# Side-chain edits in a nanobody against the anti-sigma F factor antagonist

A glycine set in a helix, leaving a gap among larger side chains, marked the largely nonpolar site on the anti-sigma F factor antagonist of Bacillota. The binder was a nanobody (VHH). All structures and binding outcomes described here were computed, and none was measured.

Target sequence: MLLETEKVDNSLIVKIKGELDLLTAETFRNLVERAITAEKAQHLILDLEHVDFIDSSGLGVILGRYRRIREQGGNMAIVGVKPHVKRVLELAGILGIVKVYHQTEQALQEVN

Starting nanobody: EVQLVESGGGLVQAGGSLRLSCVASGITIDNYAMAWYRQPPGNERDWVATIYDDLTIYADSVKGRFTVSRDNAKNTLYLQMNSLEPEDTATYYCWDLSAEIWGQGTLVTVSS

A model of the two together, with the target as the first chain:
Amino acid sequence: MLLETEKVDNSLIVKIKGELDLLTAETFRNLVERAITAEKAQHLILDLEHVDFIDSSGLGVILGRYRRIREQGGNMAIVGVKPHVKRVLELAGILGIVKVYHQTEQALQEVN
Amino acid sequence: EVQLVESGGGLVQAGGSLRLSCVASGITIDNYAMAWYRQPPGNERDWVATIYDDLTIYADSVKGRFTVSRDNAKNTLYLQMNSLEPEDTATYYCWDLSAEIWGQGTLVTVSS
Repeated sequence: MLLETEKVDNSLIVKIKGELDLLTAETFRNLVERAITAEKAQHLILDLEHVDFIDSSGLGVILGRYRRIREQGGNMAIVGVKPHVKRVLELAGILGIVKVYHQTEQALQEVN
Repeated sequence: EVQLVESGGGLVQAGGSLRLSCVASGITIDNYAMAWYRQPPGNERDWVATIYDDLTIYADSVKGRFTVSRDNAKNTLYLQMNSLEPEDTATYYCWDLSAEIWGQGTLVTVSS
């Protein structure tokens, strides 16, 4: 699993390459938390364009990042989900609390 | 054989309370993401609540009235429903996000 981060204004963009599963969930949590803290980001955008698979552990860390961001008064958005990943997010209820966009630029406008 | 069996549905007066149970067999529900859905008569299945570990999220229509919890020793997921309204009338289903399976459903009827 590879993470790339970019801060734009008060938003941290996290691009994930690989899978969010039992093997990668803790690493993802730790890397994102360190990036939020180091950059003093208020908002979080997850770019899932290159994510082919999410299991229950991956869903859990997404929910955990949502809770963490909301506790500091920030907003969270998701970008670039493949159809089967979007279906899993929908069934988990994540789409009821986090909006999904096609492009990062749109997500940046909506979280501010 | 993996099964989810909902129970605890029934007829209840508006303003009343009801606790639904979802007993899992063939899988352990420990630390897995699970959800409650409901299907009102003649309508689509709507998301109600999701639990992962100790994290819970709720649809806006049930926040403050419904509480999801689980008892790992009994391999059981619960939905405590308070202040029930006629609009809560539905067949309630539990769903295991990891195994992607549905329960059989339990009917809740809320009379005015």

Residues are numbered sequentially along each chain, not by an antibody scheme. In the starting binder's framework, Tyr37 hydrogen-bonded to the backbone of target Glu90 and Leu91, and Trp47 lay against target Gly93 and Ile97. In CDR2, Thr50 hydrogen-bonded to the backbone of target Ala92, while Tyr52 covered the helical glycine, Gly60. Binder Leu55 and Ile57 shared target Leu63 and reached Arg67 and Ile97, respectively. In CDR3, Trp95 met target Leu91, and Leu97 met target Leu59 and Ala92.

1. Two edits were made in CDR2: Thr50 to Phe and Ile57 to Phe. The predicted outcome was a decline in binding. No reliable pose emerged, so the new contacts were unknown. Phenylalanine lacks a hydroxyl to bond with the backbone of target Ala92, and two added rings may have crowded the interface. The starting nanobody remained the working design.

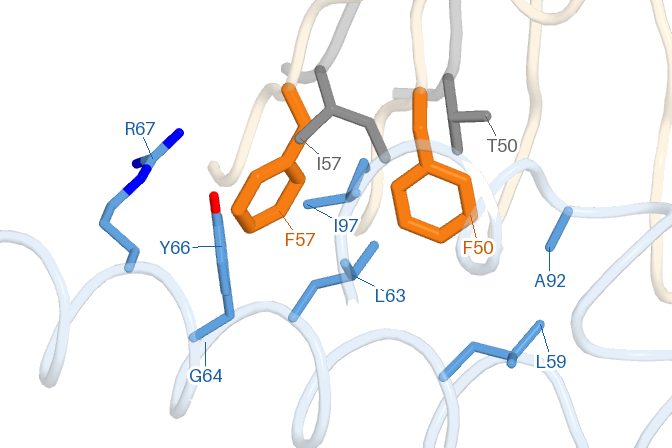
Thr50 to Phe and Ile57 to Phe near target Leu63, Ala92 and Ile97, with old side chains gray, new ones orange and target residues blue. Each close-up shows one of several predicted models, with close polar atoms joined by dashes; some don't hold up in repeat predictions, and the text doesn't count them.

2. The variant with Asp53 to Glu and Leu55 to Phe, both in CDR2, behaved as an improved binder in the model. Phe55 kept leucine's contacts with target Leu63 and Arg67 and added Tyr66, plausibly through its broader aromatic surface. Position 53 made no lasting contact in either form. Binder Ala33 and Ser98 engaged target Ser56 and Trp47 reached target Ala92, while Tyr37 lost its bond to target Glu90. Both edits were kept.

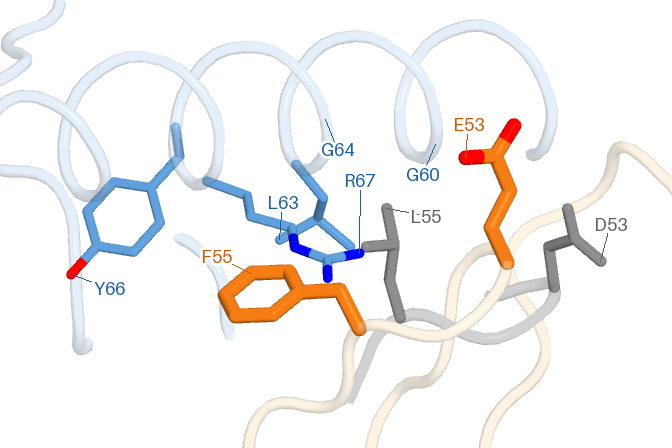
Asp53 to Glu and Leu55 to Phe, with target Leu63, Tyr66 and Arg67.

3. The design carrying Tyr52 to His and Asp54 to Asn in CDR2 was expected to bind less avidly than the working design. Tyr52 had touched target Gly60 and Leu63, whereas histidine reached only Gly60. Neutral Asn54 gave up aspartate's salt bridge with target Arg67, and binder Ser98 left target Ser56. Either edit could have been responsible, and neither was kept.

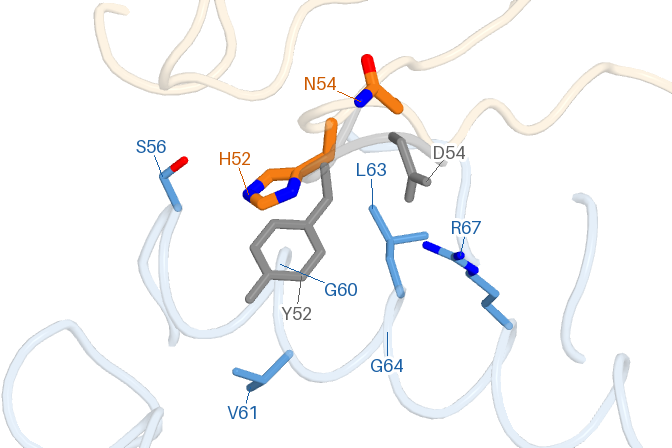
Tyr52 to His and Asp54 to Asn, with target Gly60, Leu63 and Arg67.

4. The binder received Tyr32 to Leu in CDR1 and Phe55 to Ala in CDR2, and predicted binding declined. Leu32 only grazed target Ser56, where tyrosine had rested. Ala55 still met target Arg67 but not Leu63 or Tyr66, presumably because a methyl group could not span them. Binder Ile57 picked up Tyr66, but Trp47 and Leu97 lost target Ala92. The edits were dropped.

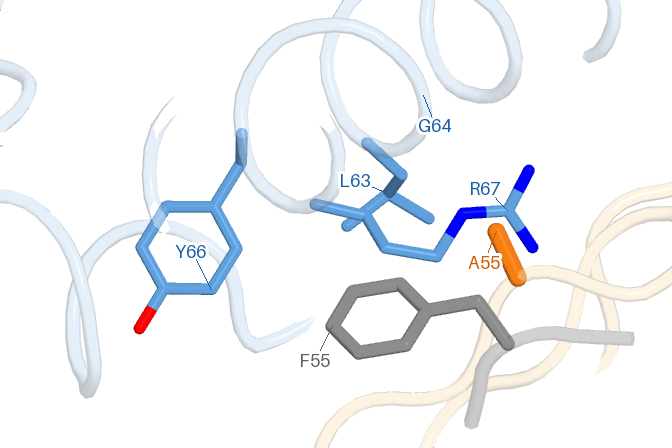
Phe55 to Ala, with target Leu63, Tyr66 and Arg67.

5. The variant combining Ala33 to Ile in CDR1 with Tyr52 to His was modelled as an improved binder. Position 33 exchanged a backbone hydrogen bond to target Ser56 for packing against Ser56 and Leu59, and His52 retained target Gly60 and Leu63. The larger aliphatic side chain probably suited Leu59. Since His52 had also appeared in design 3, the accompanying edits seemed to separate the two outcomes. Ile33 and His52 entered the working design.

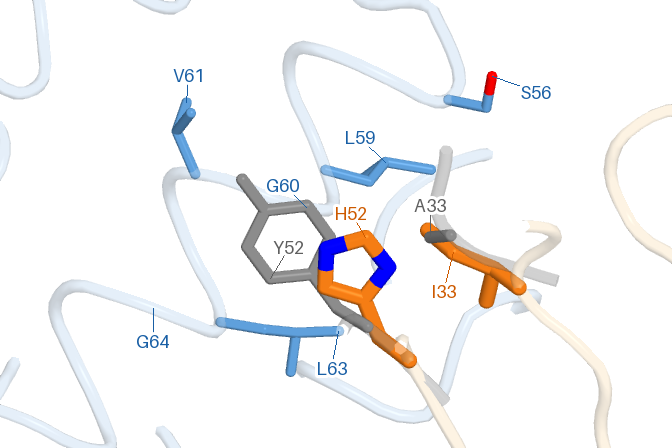
Ala33 to Ile and Tyr52 to His, with target Ser56, Leu59, Gly60 and Leu63.

6. With Thr50 to Asp and Ile57 to Pro, the nanobody was predicted to bind far less avidly than the working design. It could not be placed with confidence. Thr50 had bonded to the backbone of target Ala92, and Ile57 had lain against target Tyr66 and Ile97. A charge beside nonpolar residues, or a proline distorting CDR2, might explain the result. Both edits were discarded.

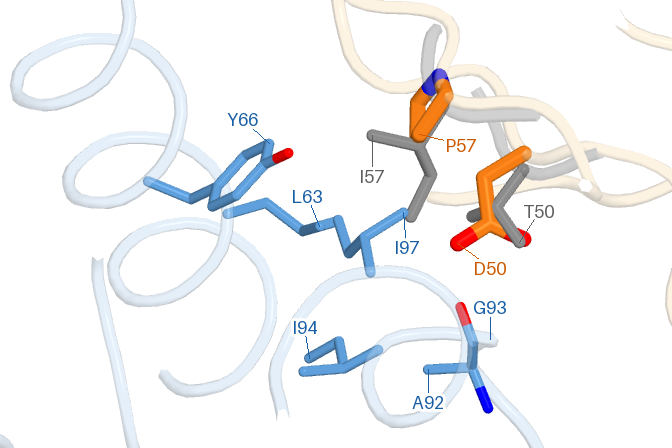
Thr50 to Asp and Ile57 to Pro, with target Tyr66, Ala92 and Ile97.

7. The next edits were Thr50 to Ile and Asp54 to Tyr. The computed outcome was a large decline, with no dependable pose. Isoleucine preserved threonine's branching but not its hydroxyl, and tyrosine carried no negative charge. The bond to target Ala92 and the salt bridge with target Arg67 were therefore probably both forfeited. The working design stood.

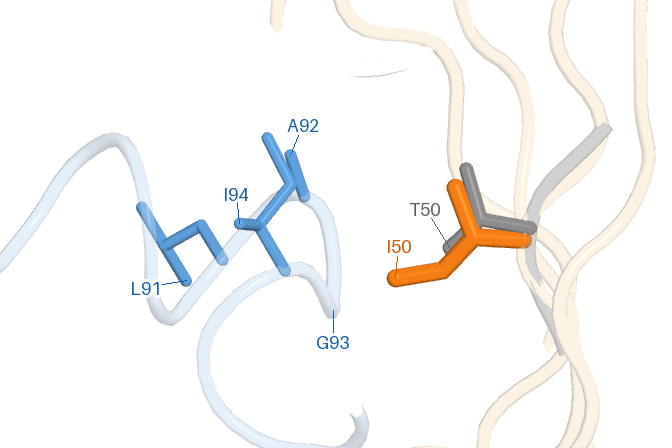
Thr50 to Ile, laid onto the earlier design's pose, with target Leu91, Ala92 and Gly93.

8. The variant with Thr56 to Pro in CDR2 and Ser98 to Asn in CDR3 behaved as a better binder in the prediction. Ser98 had merely brushed target Ser56, whereas Asn98 hydrogen-bonded to it, as might be expected from a longer polar side chain. Binder position 56 had no stable contact before or after, so any contribution from proline was presumably indirect. Both edits were carried forward.

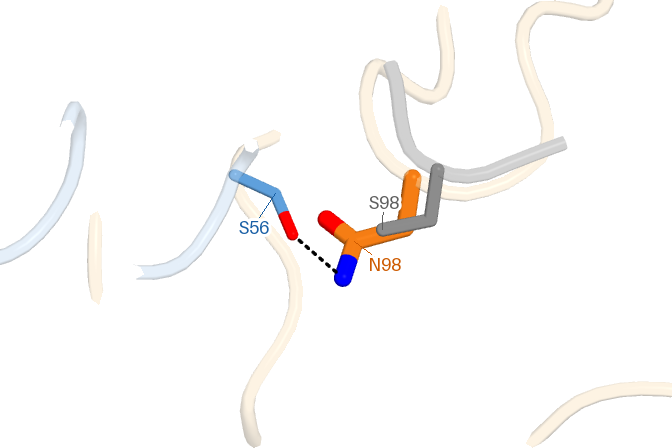
Ser98 to Asn, with target Ser56.

9. Ile33 to Asn and Asp54 to Glu were introduced, and predicted binding fell sharply. Asn33 still touched target Leu59, but set a polar amide against a hydrocarbon. Glu54 lost the salt bridge with target Arg67 despite keeping its charge, suggesting that side-chain length mattered too. Binder Tyr37 gained packing against target Leu91, but the edits were not retained.

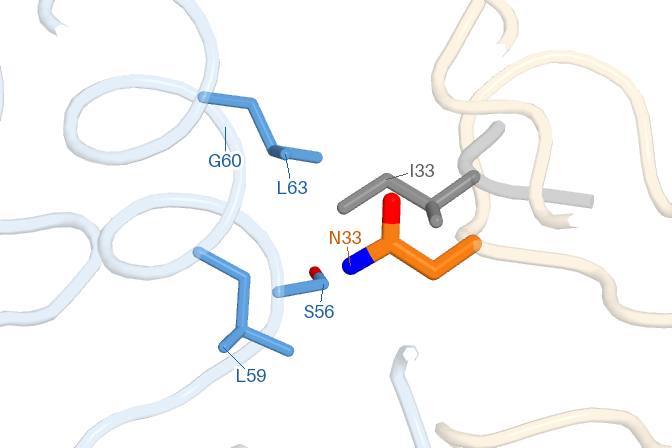
Ile33 to Asn, with target Ser56 and Leu59.

10. The design with His52 to Ile in CDR2 and Leu97 to Met in CDR3 was expected to bind far less avidly than the working design. Ile52 still met target Gly60 and Leu63, and Met97 still met target Leu59, so their own contacts did not explain the decline. The unedited Asp54 lost its salt bridge with target Arg67, perhaps through a shift in CDR2. Neither edit was kept.

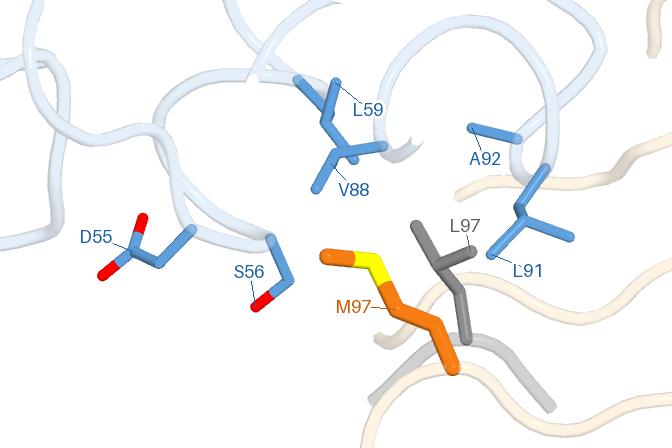
Leu97 to Met, with target Leu59, Leu91 and Ala92.

11. The variant bearing Phe55 to Leu and Ile57 to Arg was modelled as a severely compromised binder. Its placement was uncertain. The edits removed the ring that had rested on target Tyr66 and Arg67 and put a long, charged side chain where isoleucine had met target Leu63 and Ile97. That nonpolar patch was probably a poor setting for arginine. The pair was set aside.

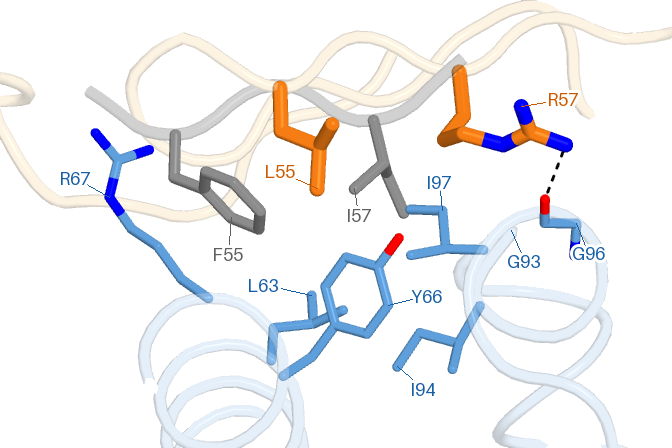
Phe55 to Leu and Ile57 to Arg, with target Leu63, Tyr66, Arg67 and Ile97.

12. With Asn31 to Gly in CDR1 and Trp95 to Met in CDR3, the nanobody was predicted to bind more avidly than the working design. Trp95 had by then only skimmed target Leu91, whereas methionine settled against it, possibly helped by its flexibility. Position 31 remained without a steady contact. Binder Tyr37 gained packing on Leu91, Asn98 did so on target Ser56, and Glu100 formed a salt bridge with target Arg87, although Leu97 lost target Leu59. Both edits were adopted.

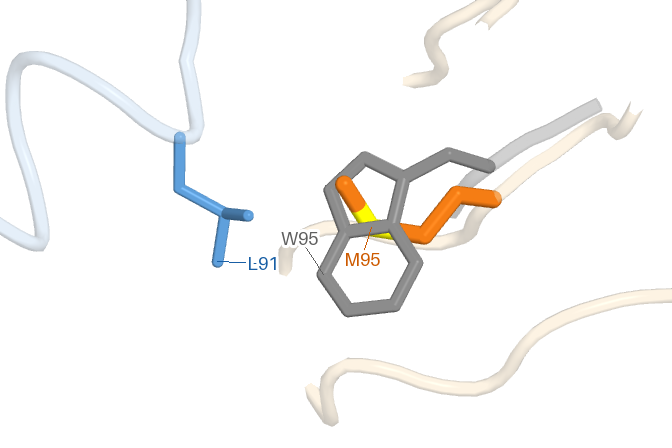
Trp95 to Met, with target Leu91.

13. CDR2 received His52 to Gln and Phe55 to Gln. The modelled outcome was a large decline. Gln52 gained a hydrogen bond to the backbone of target Gly60 but lost Leu63, and Gln55 kept target Arg67 but lost Tyr66. The salt bridges from binder Asp54 and Glu100 also disappeared. Flexible amides appeared to be poor substitutes for the rings, and the working design was unchanged.

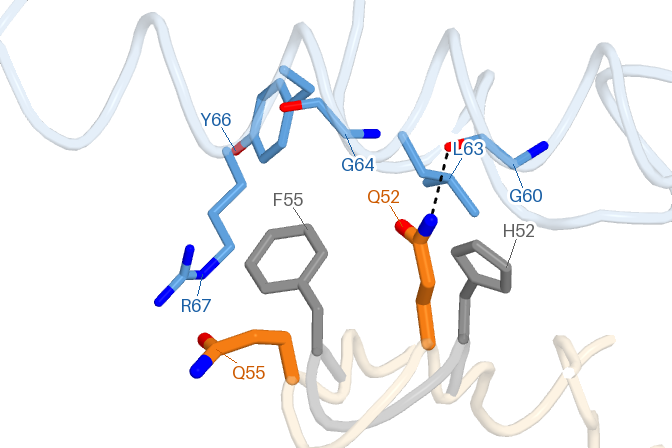
His52 to Gln and Phe55 to Gln, with target Gly60, Leu63, Tyr66 and Arg67.

14. The variant with Ile33 to Phe and Phe55 to Leu behaved as a much weaker binder in the model. Phe33 spread beyond target Leu59 to Ser56, Gly60 and Leu63, while binder His52 lost the latter two, suggesting that the new ring displaced its neighbour. Leu55 traded target Tyr66 for Leu63, and binder Tyr37 stopped packing against target Leu91. Both edits were dropped.

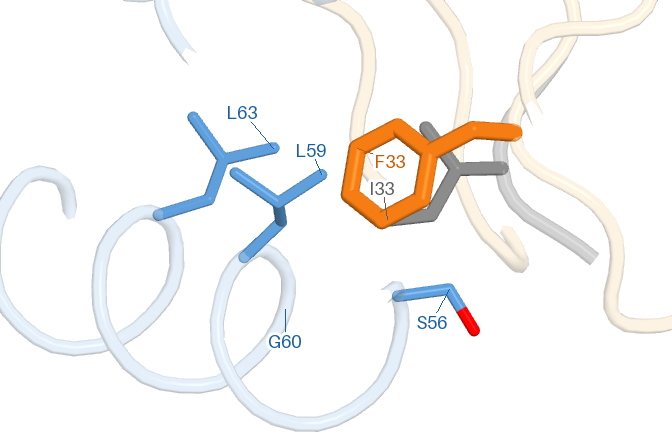
Ile33 to Phe, with target Ser56, Leu59, Gly60 and Leu63.

15. The design carrying Asp54 to Trp and Ile57 to Val was expected to bind far less avidly than the working design. Val57 held target Ile97 and added Tyr66, but Trp54 found no steady partner, and binder His52 lost target Leu63. Removal of the salt bridge with target Arg67 was a plausible cause, though not tested alone. Neither edit was retained.

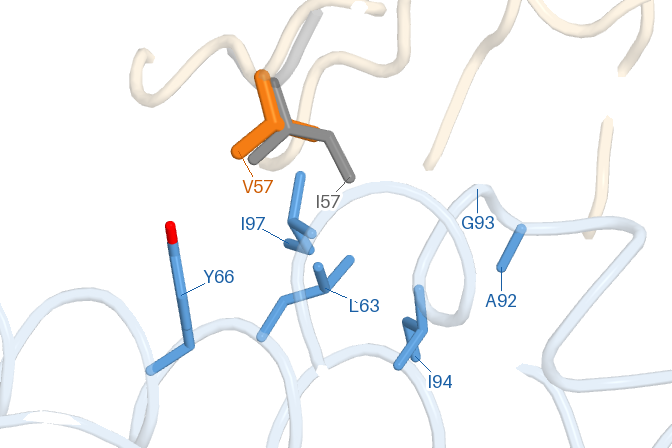
Ile57 to Val, with target Leu63, Tyr66 and Ile97.

16. The edits Ile33 to Gln and Phe55 to Glu were made, and computed binding declined steeply. No trustworthy arrangement of the complex was found. Polar groups had replaced the nonpolar side chains facing target Leu59 and Tyr66, and any attraction between Glu55 and target Arg67 apparently failed to compensate. The working design stayed as it was.

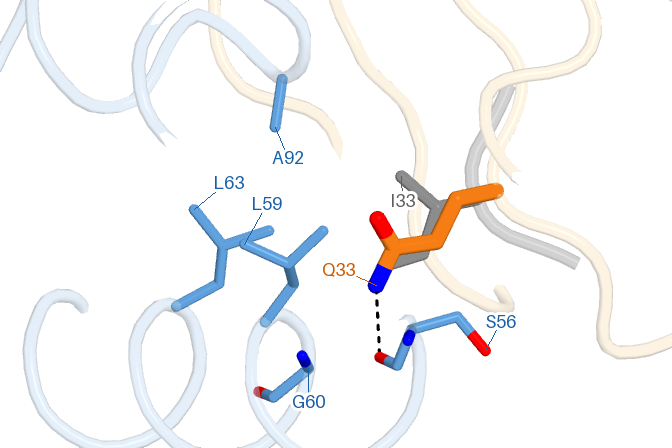
Ile33 to Gln, with target Ser56, Leu59 and Leu63.

17. The variant with His52 to Phe and Phe55 to Leu was modelled as a heavily compromised binder. Phe52 kept target Gly60 but lost Leu63, so a ring alone seemed insufficient at that position. Leu55 again touched target Leu63 and Arg67 without reaching Tyr66. Although binder Ile33 gained target Ser56, the edits were discarded.

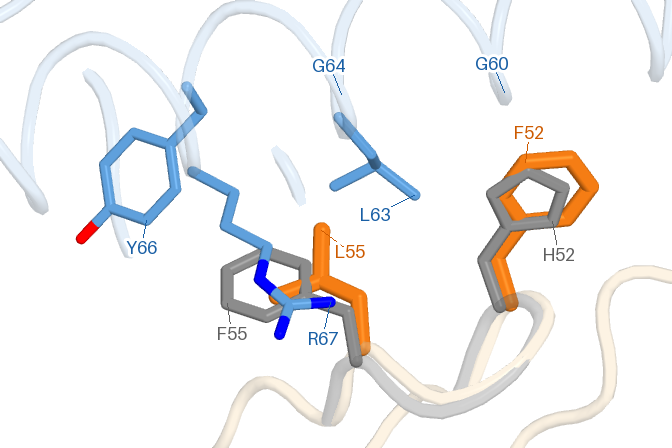
His52 to Phe and Phe55 to Leu, with target Gly60, Leu63, Tyr66 and Arg67.

18. With Ile33 to Leu and Asn98 to Ser, the nanobody was predicted to bind much less avidly than the working design. Leu33 preserved contact with target Leu59, but Ser98 lost the hydrogen bond to target Ser56 and scarcely reached it. Binder Trp47, His52 and Glu100 lost target Gly96, Leu63 and Arg87, respectively, suggesting that even these modest edits shifted the interface. Neither was kept.

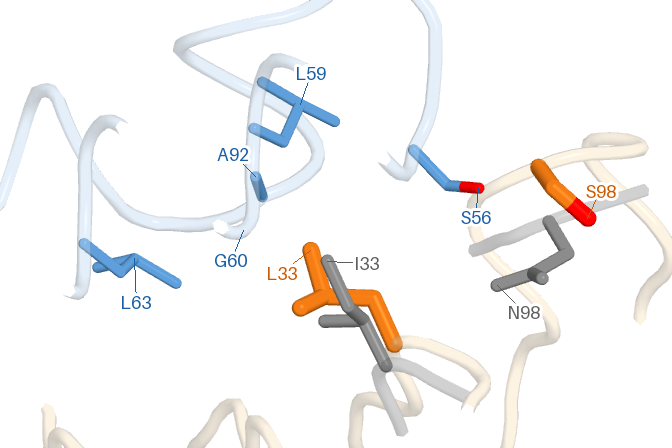
Ile33 to Leu and Asn98 to Ser, with target Ser56 and Leu59.

19. The binder received His52 to Gln and Asn98 to Leu. The predicted outcome was a large decline. Gln52 met target Gly60 but not Leu63. Leu98, similar in size to asparagine, still lay against target Ser56 but had no polar side-chain group to bond with it. Both losses may have contributed, and the edits were dropped.

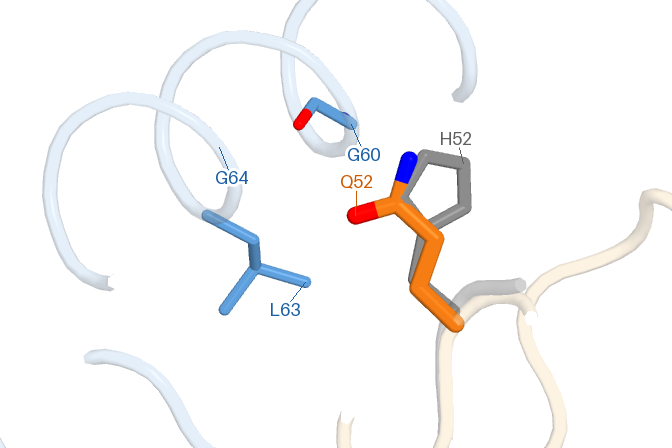
His52 to Gln, with target Gly60, Leu63 and Gly64.

Design 12 was the best overall, with a confidently modelled interface and far better predicted binding than the start. It carried Asn31 to Gly, Ala33 to Ile, Tyr52 to His, Asp53 to Glu, Leu55 to Phe, Thr56 to Pro, Trp95 to Met and Ser98 to Asn.

Final nanobody: EVQLVESGGGLVQAGGSLRLSCVASGITIDGYIMAWYRQPPGNERDWVATIHEDFPIYADSVKGRFTVSRDNAKNTLYLQMNSLEPEDTATYYCMDLNAEIWGQGTLVTVSS

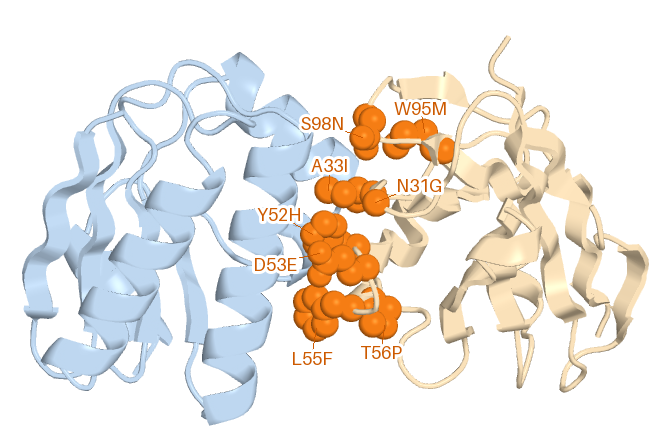
The final complex, with the target pale blue, the binder pale orange and side chains that differ from the start as orange spheres.

Because edits came in pairs, preferences at single positions remained inferences. The predictions favored a binder that covered the nonpolar site with Ile33 on target Leu59, Met95 on target Leu91 and Ile57 on target Ile97, supported by framework Tyr37 and Trp47. They also favored a compact histidine at 52 over target Gly60 and Leu63, and an aromatic side chain at 55 against target Tyr66 and Arg67. The preferred polar contacts joined binder Thr50 to the backbone of target Ala92, Asn98 to target Ser56, and the acidic Asp54 and Glu100 to target Arg67 and Arg87.

The predictions disfavored every design that replaced binder Thr50, Asp54 or Ile57, or removed Phe55 or Asn98 once present. They also argued against polar or aromatic side chains at 33, and against glutamine, isoleucine or phenylalanine at 52. Even conservative replacements, such as glutamate for Asp54, appeared in much weaker predicted binders, suggesting that side chains had to match this site in length and shape as well as chemistry.